Interviewer: A tryptophan sits on a helix of Rof, a transcriptional antiterminator from a Gammaproteobacteria bacterium, beside leucine, isoleucine and several charged residues. An antibody Fv faces this site.

The target is MGSEYESIDCSTYSEYELAIIWRQRLRLRWRDEDDLDHLEIVRPMDLETLRGEEFLIAQTASKERLRVRLDHILQAITLPEEAPENHSERHQ

The starting Fv is VH: DVQLQESGPSLVKPSQTLSLTCSVTGDSVSGRLSSWIRKFPGNRLEYMGFVYNPTITDYNPSLKSRISITRDTSKNQYYLDLNSVTTEDTATYYCANILRNYWGQGTLVTVSA VL: DIVLTQSPATLSVTPGNSVSLSCRASQSIDIDVHWYQQKSHESPRLLIKYASTLRSGIPSRFSGSGSGTDFTLSINSVETEDFGMYFCQQSYQRLPTFGGGTKLEIK

Here is the predicted structure of the unmutated complex.
Amino acid sequence: MGSEYESIDCSTYSEYELAIIWRQRLRLRWRDEDDLDHLEIVRPMDLETLRGEEFLIAQTASKERLRVRLDHILQAITLPEEAPENHSERHQ
Amino acid sequence: DVQLQESGPSLVKPSQTLSLTCSVTGDSVSGRLSSWIRKFPGNRLEYMGFVYNPTITDYNPSLKSRISITRDTSKNQYYLDLNSVTTEDTATYYCANILRNYWGQGTLVTVSA
Amino acid sequence: DIVLTQSPATLSVTPGNSVSLSCRASQSIDIDVHWYQQKSHESPRLLIKYASTLRSGIPSRFSGSGSGTDFTLSINSVETEDFGMYFCQQSYQRLPTFGGGTKLEIK
């Protein structure tokens, strides 16, 4: 049997919303549909609901689209958001 | 289905505080980002800010000294308070969550002596 | 602050013709632009996310393109219900900003 979706709590959902709005990066650990664990730094971009299931839409470092059901996320850690300055201007 | 509805006065005198309420049905304000956006005459839209919980807010810097966005989870409402208004604050005010694409119908507030 | 400049300010079109609306950013914003329609006395309606992703339920005559600083909303074969205001909005900075809008009106 495939796994039924288990809603995550509202505060965790809103932390994803905040990360998207603030354009933050996440270190994301999740389990895919083949029960394999993944760990990547991603840019969260959107949240989708489809037939009562909720998904995080993110972009990997290689610019690939990632779509993960929220209850399959094992860990999400917000990384420092500070954008680097232009290298030439920052140093001279 | 999530619905947002603005309420409050339609006319406010200069120097007073503009106070609006957003009533939310179909979702809880607890643990949610709660935002206000306004549209001026001439169709310019301005994002005013949000509150996430009592300790997390993010306000438009141009409004920072005058704005407060708060919530009451027991009433499932959130609020806008904009101090020291002038006629330039005349606008249609929307409660909204842009990311989730929820918008109230908007309420026109006119600031006039 | 990122300024979004929309042009033209007003666009008059006969139904059945196609149009393109421009949104130009004051700096590169990657694909972090979204398009809204707003008809009189209604709240904004999201059409397109991230420059080119059409929102579910929006007619396929709407499309978006661009990256970096220049973005376009296209409407193929304008219908009478399409008249109204169109806004672009950036999400590249924490503070979202909107373009000044393009009014699409009947010729």

How do they meet?

Designer: Every structure and binding effect here comes from computation, with nothing measured. Antibody residues carry HC or LC, for heavy or light chain, and are numbered sequentially along each; unmarked residues are Rof's. HC loops cover the helix from Ser14 to Trp22, while the LC reaches Trp22, Arg23, Arg43, Met45 and Asp46.

Interviewer: What does the first step, HC R32Y with LC Y92F+R94K, do?

Designer: It ties with the parent sequence, which stays. In CDR-L3, LC Phe92 still rests on Arg23 and LC Lys94 on Trp22, while HC position 32 remains peripheral.

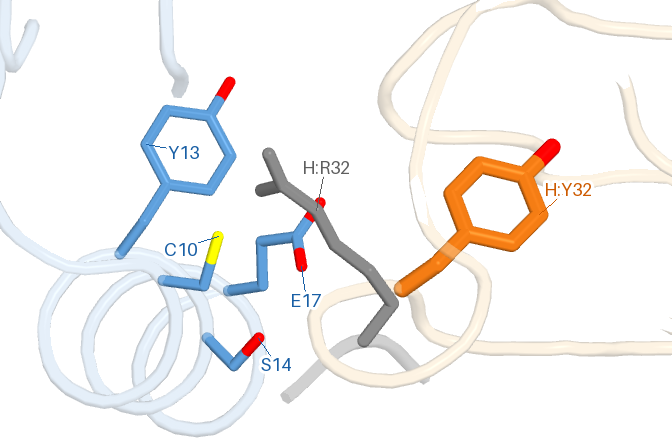
HC R32Y near Ser14 and Glu17, with the old side chain gray, the new orange and target residues blue. Throughout, dashed lines are the polar contacts of just the one model drawn; the description keeps to bonds found in a majority of the models.

Interviewer: And HC D58G with LC D32E+Y50R?

Designer: That underperforms badly in silico, yielding no reliable pose. In the parent, HC Asp58 hydrogen-bonds to Trp22, LC Asp32 pairs with Arg23 and Arg43, and LC Tyr50 bonds to Met45's backbone. Disturbing any could be responsible.

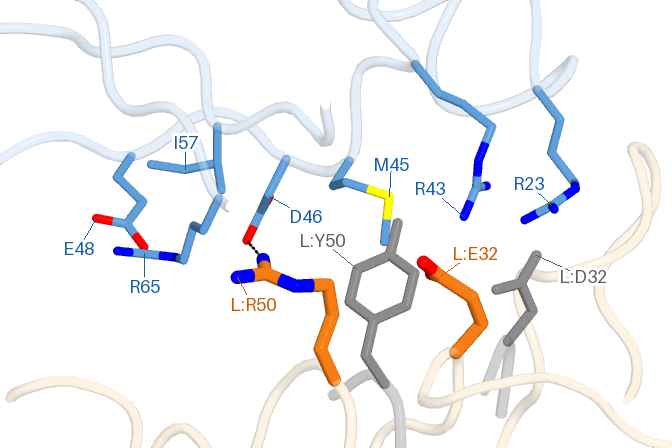
LC Y50R+D32E near Arg23, Arg43 and Met45.

Interviewer: What about LC Q93P+R94W?

Designer: It comes out level and is set aside. LC Pro93 makes no lasting contact. As the pose shifts, LC position 94 trades Trp22 for Ile21, and HC Asp58 loses its hydrogen bond.

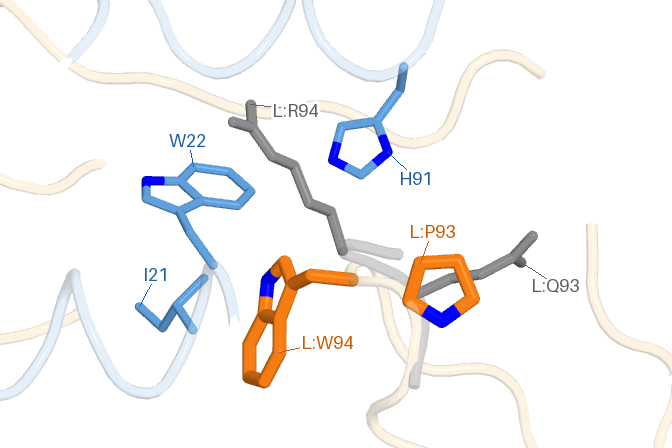
LC Q93P+R94W near Ile21 and Trp22, with the old binder overlaid on the new pose.

Interviewer: How does HC R32G with LC R94Y fare?

Designer: It outperforms in silico and becomes the parent sequence. LC Tyr94 covers both Ile21 and Trp22, where arginine reached only Trp22, and the shifted pose brings HC Phe50 onto Ile21. Fuller burial of this hydrophobic patch may help, though HC Gly32, only grazing Rof, could contribute through loop flexibility.

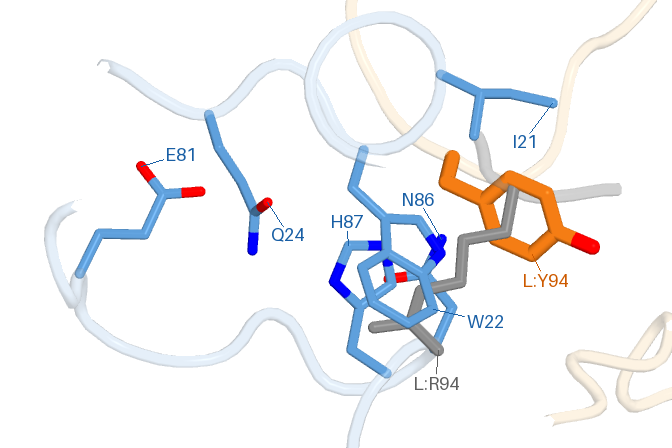
LC R94Y beside Ile21 and Trp22.

Interviewer: Next, HC G31F+L99A with LC Q93M?

Designer: This step underperforms heavily in silico. In CDR-H3, HC Leu99 lies against Glu17 and Ile20, which alanine scarcely reaches. Lost packing is a plausible cause, although HC Phe31 also gives up glycine's light contacts. LC Met93 stays unengaged.

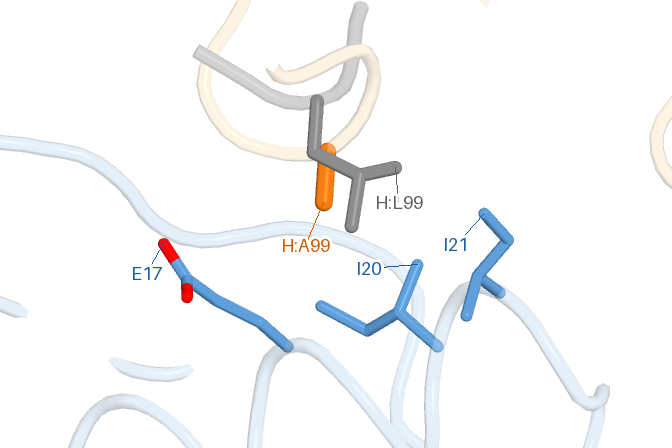
HC L99A near Glu17, Ile20 and Ile21.

Interviewer: And LC I31L+Y50N+S91R?

Designer: In silico, it underperforms by a wide margin. LC Asn50 in CDR-L2 still touches Met45 but loses tyrosine's backbone hydrogen bond. LC Arg91 puts positive charge near Arg23, probably unfavorably, and LC Leu31 has no stable contact.

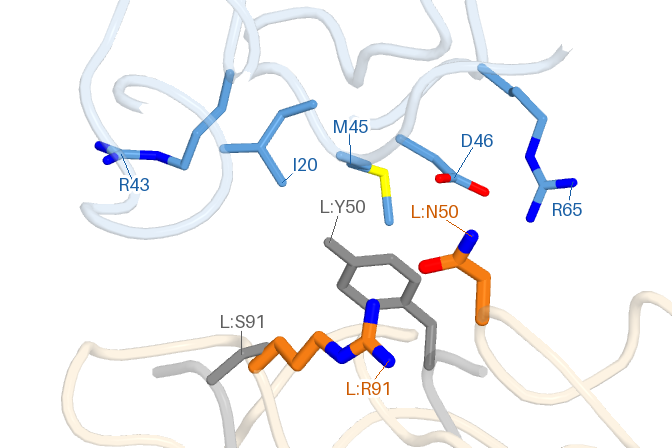
LC Y50N+S91R near Arg43, Met45 and Asp46.

Interviewer: What comes of HC S30D+L33R+D58W?

Designer: It underperforms severely in silico, with no dependable pose to inspect. The parent's HC Leu33 in CDR-H1 nestles against Glu17, Leu18 and Ile21, where a bulky charged residue may fit poorly. Replacing HC Asp58 also removes Trp22's hydrogen-bond partner.

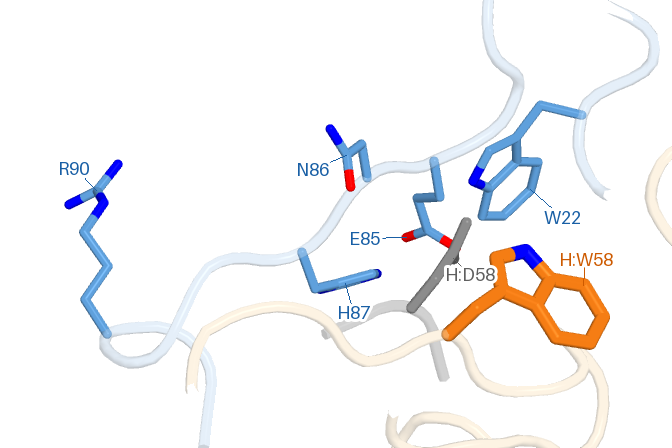
HC D58W near Trp22 and His87.

Interviewer: How about HC L33E with LC Y92K?

Designer: The pair greatly underperforms in silico. The pose moves, and HC Glu33 keeps only Ile21, perhaps repelled by Glu17. LC Lys92 largely loses the contact tyrosine makes with Arg23. Both changes bring like charges together.

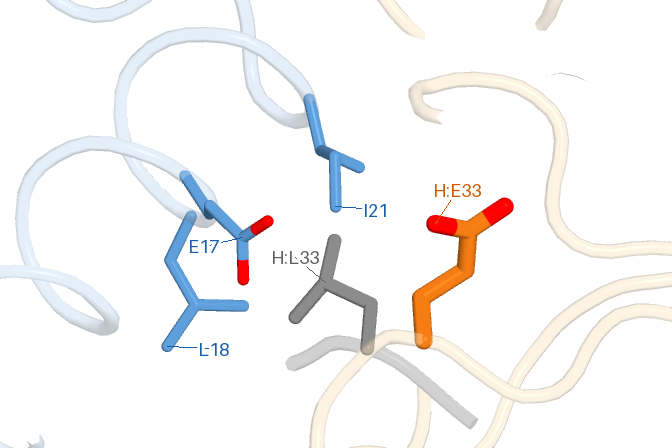
HC L33E beside Glu17, Leu18 and Ile21.

Interviewer: And HC G31N+Y59Q?

Designer: The result is about even, so the parent stays. Both positions lie at the rim. Elsewhere, HC Ile56 gains packing against Leu18 while HC Asp58 loses packing against Trp22.

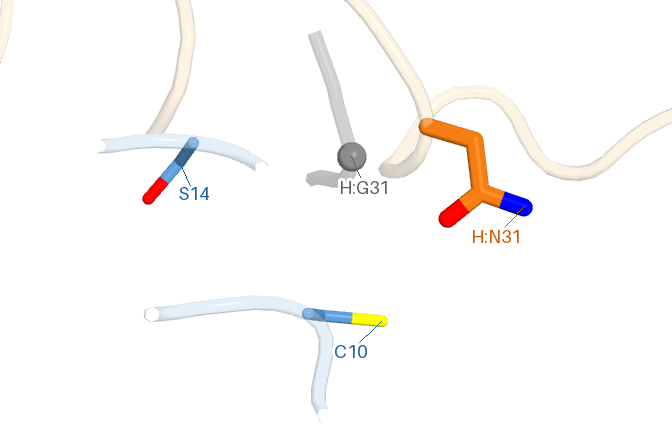
HC G31N near Cys10 and Ser14.

Interviewer: What does HC P54L+D58E+I98L do?

Designer: It outperforms in silico, and all three changes enter the parent sequence. Neither new leucine holds a target contact, and HC Glu58 merely brushes Trp22, losing the hydrogen bond. The benefit seems indirect: in a shifted pose, CDR-H2's HC Tyr52 bonds to Glu17 and HC Ile56 meets Leu18, although HC Leu33 and HC Phe50 shed some packing. No single change can be credited.

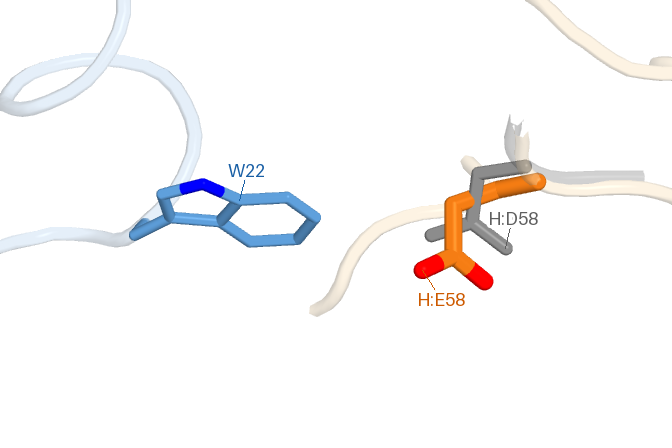
HC D58E beside Trp22, with the old binder overlaid on the new pose.

Interviewer: Then HC S30R with LC D30E+Y94R?

Designer: It matches the parent and is not kept. HC position 30, previously unengaged, now bonds to Ser7 and Ile8's backbone, lies against Tyr13 and pairs with Glu54. LC Glu30 preserves a salt bridge to Arg23, while LC Arg94 loses Ile21. Gains and losses may cancel.

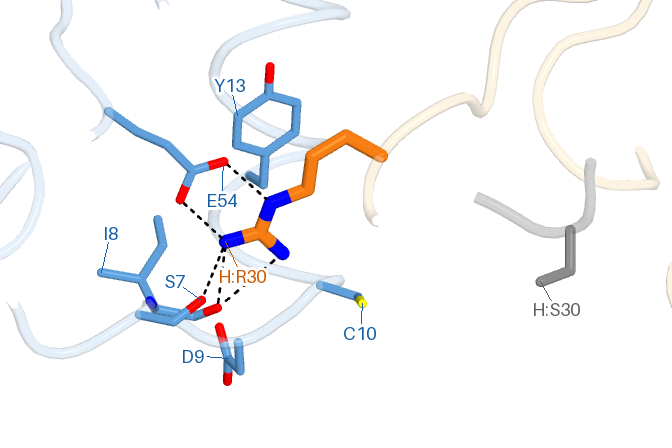
HC S30R near Ser7, Ile8, Tyr13 and Glu54, with the old binder overlaid on the new pose.

Interviewer: What about HC Y52Q+L99I with LC Y92W?

Designer: That underperforms sharply in silico. HC Tyr52 hydrogen-bonds to Ser14 and Glu17 while its ring spans the helix; glutamine retains only packing against Ser14 and Leu18. HC Ile99 swaps Glu17 for Ile20. LC Trp92 stays on Arg23, but LC Asp30 loses its salt bridge as the pose moves.

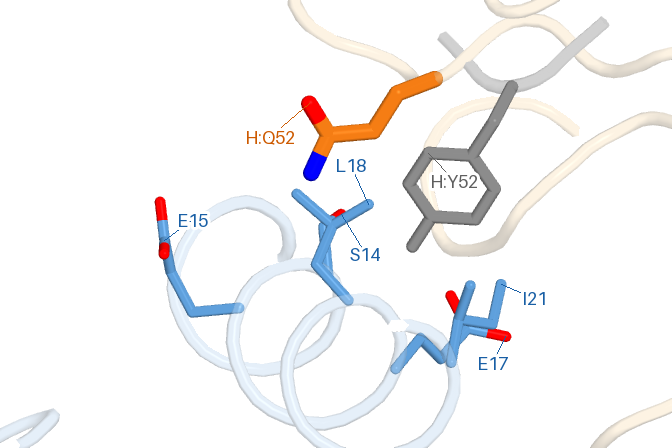
HC Y52Q near Ser14, Glu17 and Leu18.

Interviewer: And LC D30Y+I31V+Y50N?

Designer: It underperforms steeply in silico. In CDR-L1, LC Tyr30 exchanges the Arg23 salt bridge for a bond to Gln59, and the shorter LC Val31 hardly reaches Met45. LC Asn50 again lacks the backbone bond, suggesting that tyrosine's reach matters.

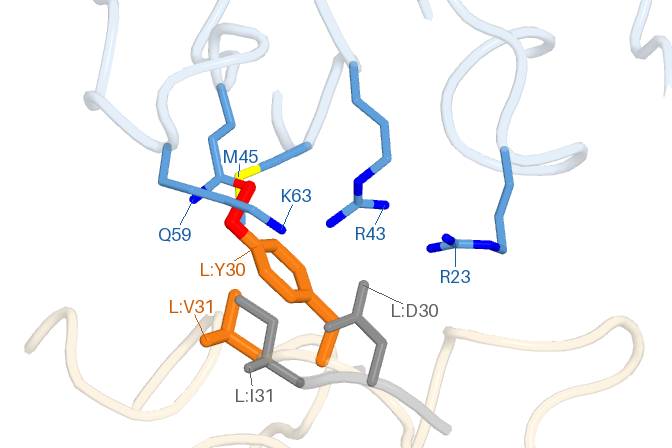
LC D30Y+I31V near Arg23, Met45 and Gln59.

Interviewer: How does HC Y52K with LC D32Y+Y94F fare?

Designer: The combination underperforms in silico. HC Lys52 bonds to Ser14 but loses Glu17 and Ile21, and neutral LC Tyr32 forfeits the salt bridges to Arg23 and Arg43. LC Phe94 still covers Ile21 and Trp22, making it a less likely cause.

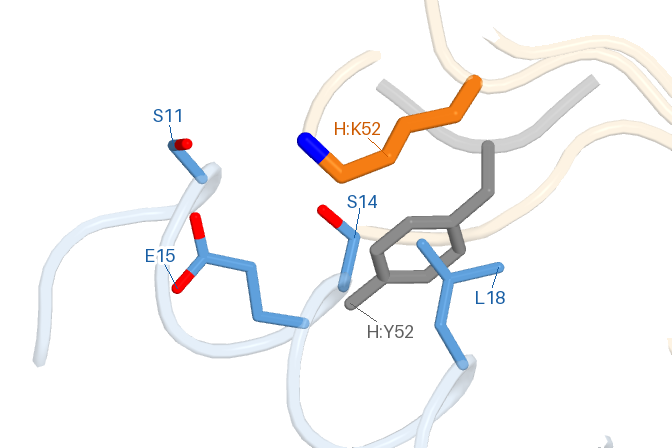
HC Y52K near Ser14 and Leu18, with the old binder overlaid on the new pose.

Interviewer: And HC E58T+L99I with LC Y94G?

Designer: In silico, it underperforms. HC Thr58 gains packing against Trp22 and HC Ile99 adds Ile20, but LC Gly94 has no ring to cover Ile21 and Trp22. The shifted pose also separates HC Tyr52 from Glu17. These losses apparently outweigh the gains.

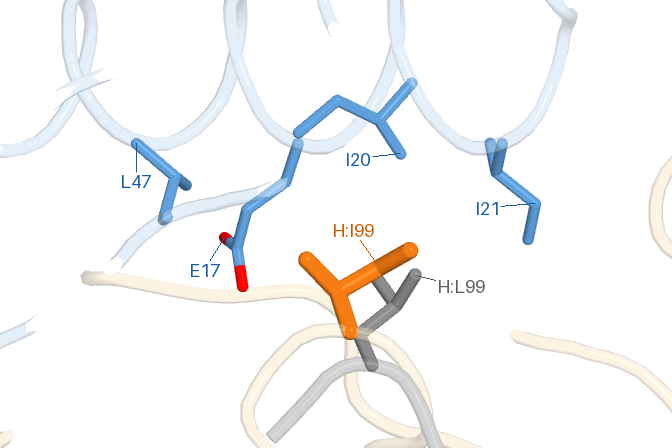
HC L99I near Glu17, Ile20 and Ile21.

Interviewer: Which design is best overall?

Designer: The one carrying HC R32G+P54L+D58E+I98L and LC R94Y, which far outperforms the start in silico and has a confidently predicted interface.

Its sequence is VH: DVQLQESGPSLVKPSQTLSLTCSVTGDSVSGGLSSWIRKFPGNRLEYMGFVYNLTITEYNPSLKSRISITRDTSKNQYYLDLNSVTTEDTATYYCANLLRNYWGQGTLVTVSA VL: DIVLTQSPATLSVTPGNSVSLSCRASQSIDIDVHWYQQKSHESPRLLIKYASTLRSGIPSRFSGSGSGTDFTLSINSVETEDFGMYFCQQSYQYLPTFGGGTKLEIK

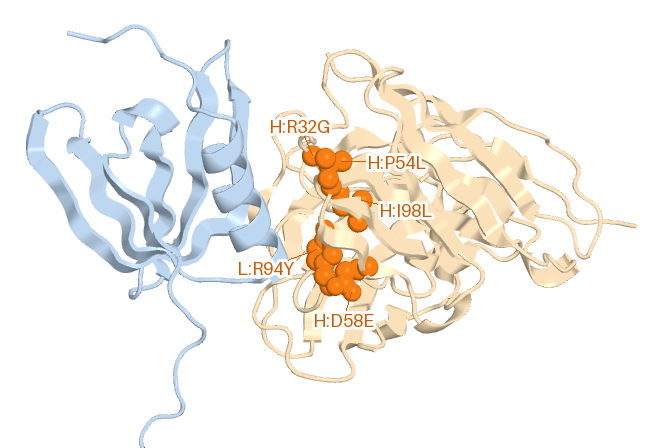
The final complex, with Rof pale blue, the Fv pale orange and side chains differing from the start as orange spheres.

Interviewer: So what does Rof want from a binder?

Designer: Since the changes come in groups, individual preferences are inferences. Along the helix, the predictions favor HC Tyr52, combining a ring with hydrogen bonds to Ser14 and Glu17, and hydrophobic cover for Leu18, Ile21 and Trp22 from HC Phe50, HC Ile56, HC Leu99 and LC Tyr94. An acid at HC position 58 accompanies the best results.

Beside the helix, they favor LC Asp30 and LC Asp32 facing the arginines, LC Lys49 opposite Asp46, and tyrosine or phenylalanine at LC position 92 against Arg23. Met45 suits LC Ile31 for packing and LC Tyr50 for reaching its backbone.

They argue against charging HC Leu33, shrinking HC Leu99 or stripping LC position 94 to glycine, replacing HC Tyr52 or LC Tyr50, and adding positive charge near Arg23.